# Fitting a helical minibinder to glutathione S-transferase TAU 25

This site on glutathione S-transferase TAU 25, from Malvaceae, mixes aromatic and aliphatic side chains with charged ones. That poses a chemical problem: covering a greasy surface is favorable, but stripping water from a neighboring charge is costly unless the binder offers it a partner.

Target sequence: MEVWNHKSPLLPSDPYQRSQALFWGDYLDKKMYSCGKRIWVGKEDQEEAKEELMQILKTMEGELGDKLYFGGDSIGYVDVALVPFTSWFYTYETCGNFSIEADCPKLIAWAKRCKESESVSKALPDPLEIYGYLLQLKKRLGLN

Starting minibinder, 63 residues: NEFEEYRKELQRAIRELAENADKLSEEEFDKKLKSVFKEMAAFEAFMIIFEFIAEERKKERKQ

This is the structural model for those sequences.
Amino acid sequence: MEVWNHKSPLLPSDPYQRSQALFWGDYLDKKMYSCGKRIWVGKEDQEEAKEELMQILKTMEGELGDKLYFGGDSIGYVDVALVPFTSWFYTYETCGNFSIEADCPKLIAWAKRCKESESVSKALPDPLEIYGYLLQLKKRLGLN
Amino acid sequence: NEFEEYRKELQRAIRELAENADKLSEEEFDKKLKSVFKEMAAFEAFMIIFEFIAEERKKERKQ
């Protein structure tokens, strides 16, 4: 089954669909980086950051709804904007001692569907390499 | 600041890739996608490095 074909733009030309896709891309850009860092650094505000992350992911799971991808039947702009953060999920869960899948099972299934695309899987960093790099970075900076 | 501008450039790069995917060969698309994904993953680490540098500058000003 072909789940991704880039013969057409991934950002819709229809004004309402385009506006919605751009909104979600901006939402992720403004919210994901802020809470992610606070989780893996692990200071006093870690629990607040975990709650923020889960609220963001539950919101995105609601937007996904019953669709295979945020782009509908195929990977679109919002999928491309969100799927890179899934390479950090192992780091978040490990450093924060919690499970994303327990509360957001549809989003985890969505991430697995995206990674069936060779383009996506080849492009994404390895989650364990990210975690290993962050452990070394924390050690070099004197954090934990 | 410079990191917010870098984040905005990265967001623009994602949108441009998504908008123009049909104009790229599979090789060009995969290369650009990998570059963007790598930069997105790296940006989170950049934020903590910046904060560390800023704290070190505060210590130096006390001397």

No experiments stand behind these structures or binding outcomes; all are computed predictions.

The binder's helix 1 runs past target residues Asp29, Tyr77 and Leu10, while helix 2 stretches from the target's Trp4, across Pro84, to Trp40 and Leu141. Each variant is built from and compared with the best design so far, called the reference.

## Along helix 2 and its partner helix

How does F43G/F52H stack up against the starting design?

Result: Ahead of it in predicted binding, so it becomes the reference. Binder Phe43 rests against target Tyr33, which glycine only grazes, but binder Phe3 now meets that ring instead. His52 keeps phenylalanine's contact with target Leu141, and binder Gln11 gains a hydrogen bond to target Asp29. Removing one ring may make room for another, though neither mutation can be credited alone.

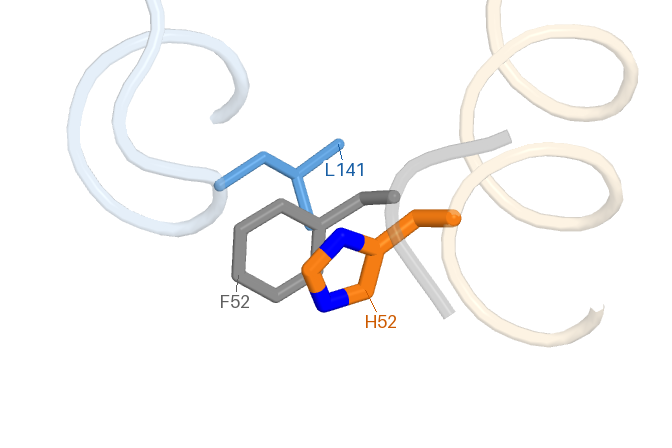
F52H beside target Leu141, with the old side chain gray, the new one orange and the target's residues blue. Only one of the repeated predictions is pictured each time, with dashes for its possible hydrogen bonds; a bond that most other predictions lack is treated as absent in the text.

Does D22Q/M40Y leave binding unchanged?

Result: No, predicted binding falls sharply, and the reference stays. Binder Gln22 keeps aspartate's loop contacts and adds a hydrogen bond to the backbone of target Lys7. Tyrosine at 40 retains target Pro84 and Phe85 but trades Ala81 for Tyr33. A rigid ring may fit here less well than flexible methionine, although either mutation could be responsible.

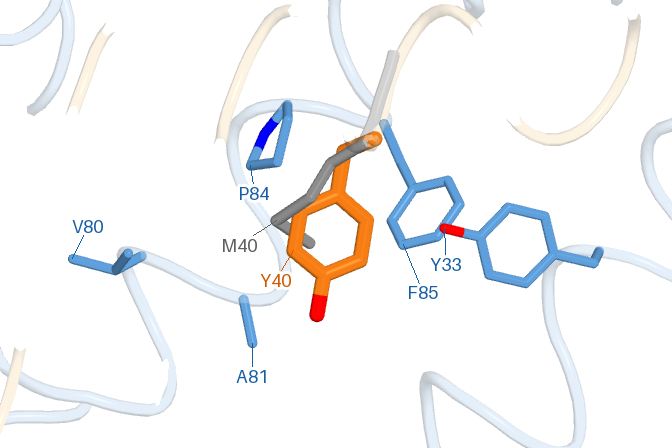
M40Y among target Tyr33, Ala81, Pro84 and Phe85.

Would I14V/E44K outcompete the reference for the target?

Result: No, it is predicted to lose by a wide margin. Binder Glu44 hydrogen-bonds to target Trp40 and Tyr92, whereas lysine finds no lasting contact. The binder adopts a different pose, with residue 14 moving from target Tyr77 to Tyr133. Lysine cannot accept hydrogen bonds as glutamate does, so an anchor is plausibly lost, though I14V may contribute.

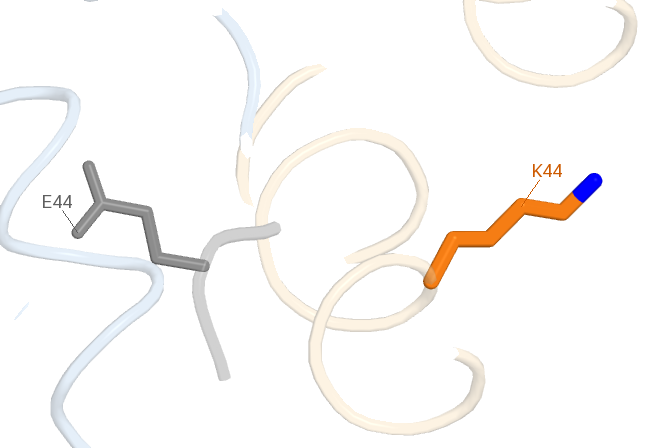
E44K, with the old binder laid onto the new pose and no target residue close enough to draw.

## Polar contacts and the target's N-terminal loop

Does D30L tend to improve or spoil binding?

Result: It tends to spoil predicted binding and is set aside. Binder Asp30 hydrogen-bonds to target Ser119, while leucine merely brushes that serine and Trp4. Binder Leu33 also loses touch with Ser119. This spot appears to prefer a polar partner to extra hydrocarbon.

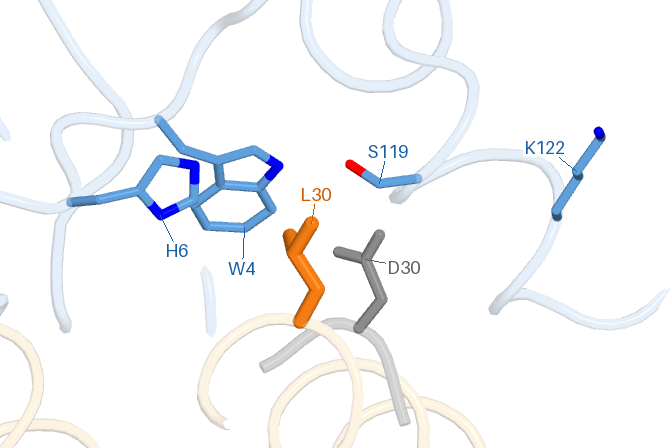
D30L near target Trp4, His6, Ser119 and Lys122.

Would you expect Q11E/I48K to help the binder engage?

Result: No, it is predicted to hinder engagement severely. In the reference, binder Gln11 hydrogen-bonds to target Asp29, and binder Ile48 lies among target Lys37, Trp40, Leu137, Leu141 and Leu143. The variant cannot be placed reliably, so its contacts are unknown. An acid beside Asp29 and a positive charge in a greasy patch beside Lys37 are both plausible liabilities.

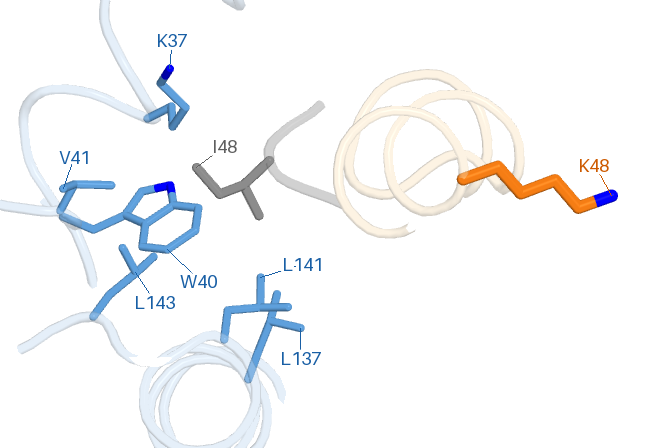
I48K laid onto the earlier design's pose, near target Lys37, Trp40, Leu137 and Leu141.

Where does F29E/D30M stand against the reference?

Result: Far behind it in predicted binding. Binder Phe29 covers target Trp4, His6 and Leu10; glutamate hydrogen-bonds to Trp4 and His6 but gives up Leu10. Binder Met30 touches target Ser119 without aspartate's hydrogen bond, echoing D30L. The new bonds apparently fail to repay the combined losses.

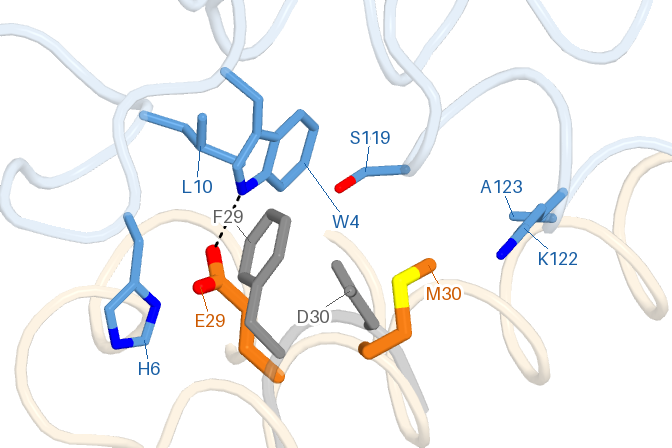
F29E/D30M with target Trp4, His6, Leu10 and Ser119.

## Around target Asp29 and Trp88

Is binding the same after R7L/A41P?

Result: No, it is predicted to drop steeply. Binder Arg7 forms a salt bridge with target Asp29, and the backbone of binder Ala41 hydrogen-bonds to target Trp88. No trustworthy pose emerges for the variant. Leucine cannot pair with a charge and proline tends to disrupt helices, so either could do the damage.

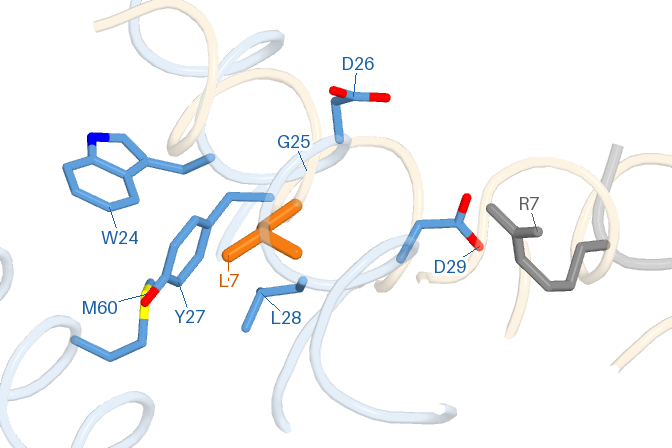
R7L laid onto the earlier design's pose, near target Gly25, Asp26 and Asp29.

Would A45L outcompete the reference?

Result: Yes, the prediction is that it would, and it becomes the new reference. Binder Ala45 scarcely reaches target Trp88, Tyr133 and Leu137. Leucine settles against Trp88, Leu134 and Leu137. This lone mutation probably works by filling hydrophobic space that a methyl group leaves open, using a residue comfortable in a helix.

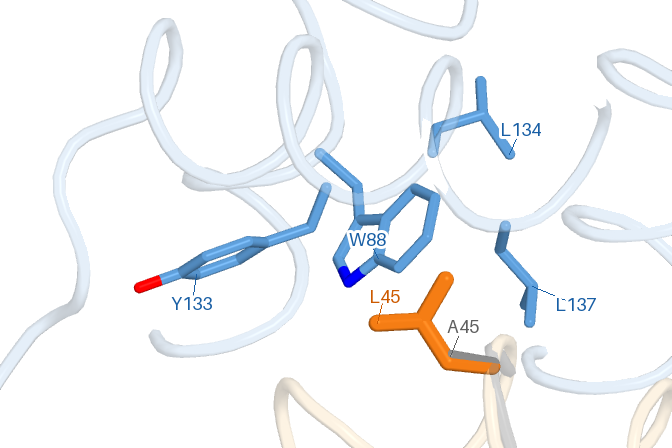
A45L among target Trp88, Tyr133, Leu134 and Leu137.

Is K34Q/I48V likely to improve binding or spoil it?

Result: It improves predicted binding, and both mutations join the reference. Binder Gln34 touches target Ala123 just as lysine does. Valine at 48 keeps target Lys37, Trp40 and Leu137 but releases Leu141 and Leu143. Meanwhile, binder Leu45 reaches Trp40, and binder Asp30 gains a salt bridge with target Lys122. Slimming one side chain and removing a positive charge may help those neighbors, though the effects cannot be separated.

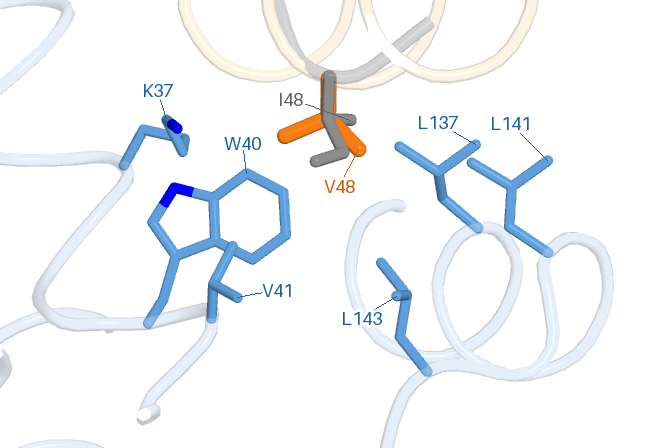
I48V with target Lys37, Trp40, Leu137, Leu141 and Leu143.

## The target's Tyr77 and Tyr33

Should I14Y/K38R help the binder engage the target?

Result: No, modelled engagement is much poorer. Binder Ile14 leans on target Tyr77; tyrosine adds a hydrogen bond to its backbone and reaches target Val80. Residue 38 only skims target Ala123, as either lysine or arginine. However, binder Ala18 loses its backbone hydrogen bond with target Leu10, suggesting that the larger ring may nudge helix 1 off that loop.

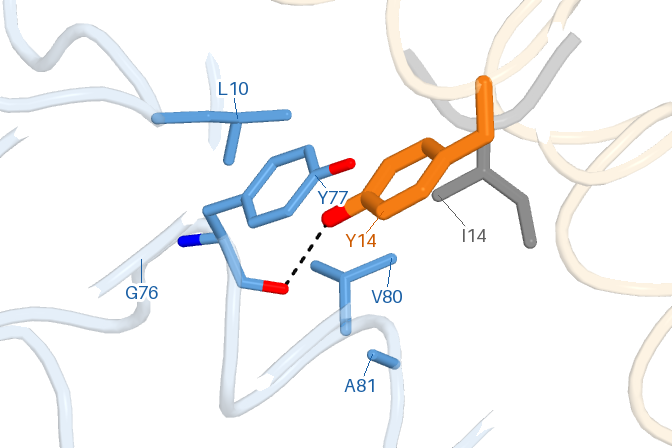
I14Y near target Leu10, Tyr77, Val80 and Ala81.

How does F3W compare with the reference?

Result: Roughly level in predicted binding, so the binder keeps Phe3. Either ring lies against target Tyr33, and the larger one finds no additional partner.

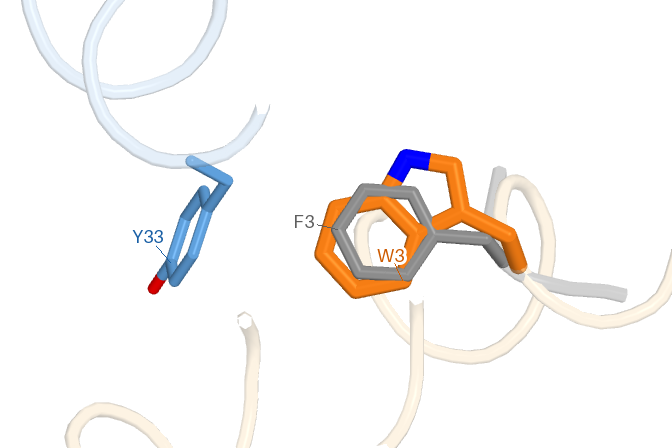
F3W beside target Tyr33.

Does M47Q leave binding where it is?

Result: No, computed binding goes down. Binder Met47 lies across target Tyr33, Ser34 and Lys37. Glutamine hydrogen-bonds to the Tyr33 backbone but retains close packing only with Lys37. The bond probably does not cover the lost packing and the cost of taking an amide out of water.

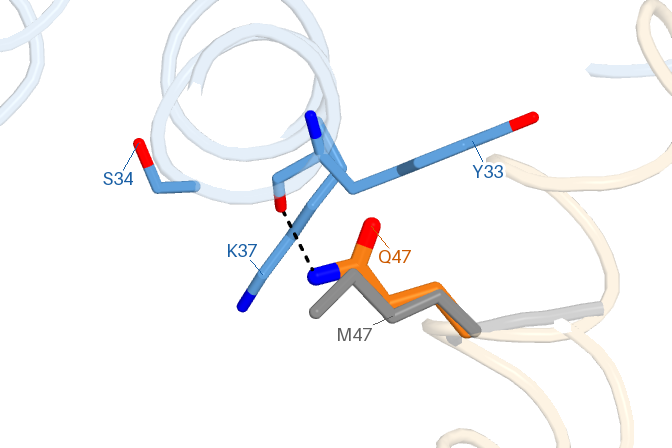
M47Q with target Tyr33, Ser34 and Lys37.

Would R7W beat the reference in a contest for the target?

Result: No, it is predicted to lose heavily. Like binder Arg7, tryptophan touches target Tyr33, and it also reaches target Phe85. But the salt bridge to target Asp29 becomes a hydrogen bond from a neutral ring. Together with R7L/A41P, this suggests that the positive charge matters more than added hydrophobic surface.

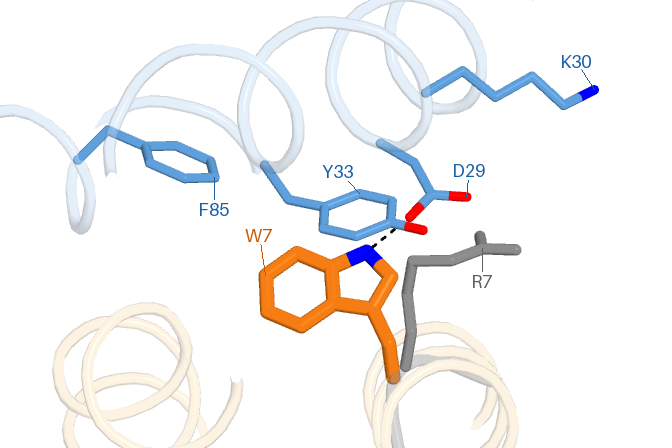
R7W among target Asp29, Lys30, Tyr33 and Phe85.

## The central patch and its charged flanks

Does I14Y/M40R tend to strengthen or weaken binding?

Result: It tends to weaken predicted binding. Binder Tyr14 again bonds to the backbone of target Tyr77. Arginine at 40 keeps methionine's contacts with target Ala81 and Pro84 and forms a salt bridge with target Asp29, while binder Arg7 loses its own. The arginines may be competing for one partner, although I14Y clouds the attribution.

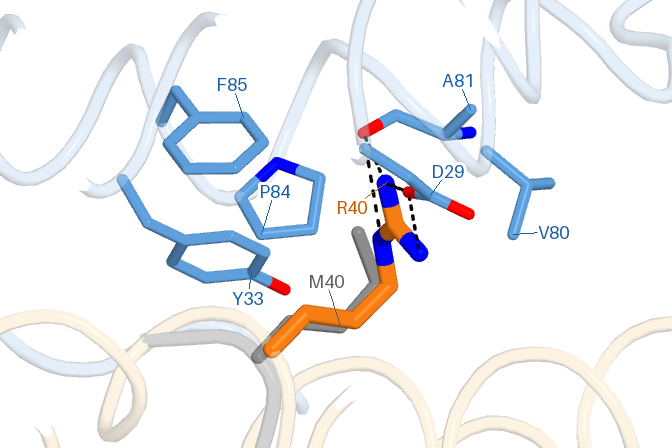
M40R near target Asp29, Tyr33, Ala81 and Pro84.

Would you expect R15W/E51V to aid engagement?

Result: No, predicted engagement suffers greatly. Binder Arg15 touches target Leu22 and sits near the like charge of target Arg18, while binder Glu51 forms a salt bridge with target Lys37. The variant has no dependable pose, so contacts cannot settle the cause. Losing that bridge or adding a bulky ring may outweigh any relief from repulsion.

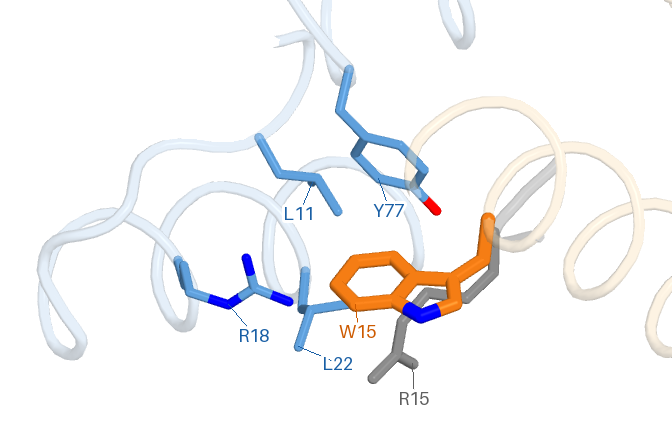
R15W laid onto the earlier design's pose, near target Leu11, Arg18, Leu22 and Tyr77.

How does F3W/F37L measure up to the reference?

Result: About even in predicted binding, and the reference stays. Binder Trp3 again keeps the contact with target Tyr33. Leucine at 37 retains target Val80, Pro84, Val120 and Ala123 but lacks phenylalanine's reach to Val83 and Leu124. Since F3W alone changes little, this patch seems to tolerate a smaller hydrophobic residue.

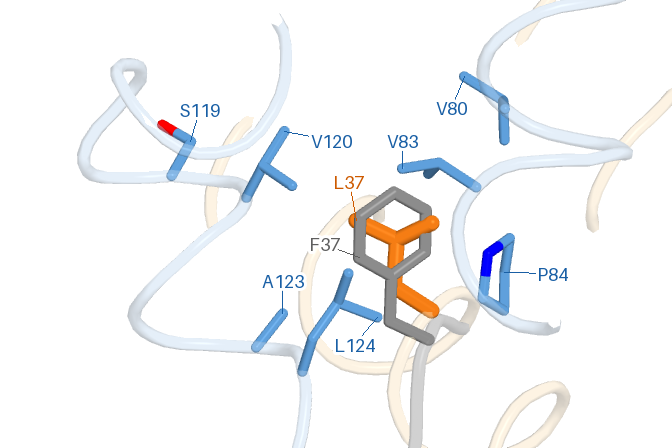
F37L among target Val80, Val83, Pro84, Val120, Ala123 and Leu124.

## The whole interface

The best design carries K34Q/F43G/A45L/I48V/F52H and is predicted to bind far better than the start, with a confidently modelled interface.

Final sequence: NEFEEYRKELQRAIRELAENADKLSEEEFDKKLQSVFKEMAAGELFMVIFEHIAEERKKERKQ

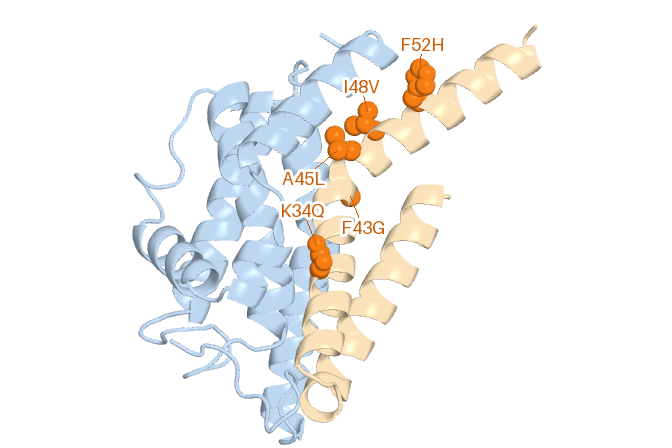
The final complex, with the target pale blue, the binder pale orange and side chains that differ from the start as orange spheres.

The predictions favor a hydrophobic face on binder helix 2. The clearest gain is leucine at 45, against target Trp88, Leu134 and Leu137. Methionine is preferred to glutamine at 47, and phenylalanine or leucine serves at 37. Binder Phe29 and Met40 look worth keeping, though their replacements appear only alongside other mutations. Gln34, Gly43, Val48 and His52 likewise earn their places only in pairs. On helix 1, phenylalanine or tryptophan at 3 can cover target Tyr33.

Around this face, the predictions favor matched polar partners: binder Arg7 for target Asp29, and binder Asp30 for target Ser119 and Lys122. Paired mutations also point to binder Glu44 for target Trp40 and Tyr92, and binder Glu51 for target Lys37. The predictions argue against removing these charges and, less certainly, against tyrosine at binder position 14, proline at 41, an acid at 11 or lysine at 48. A new hydrogen bond or salt bridge tends to be a poor trade here when it costs packing or a pairing that the binder already has.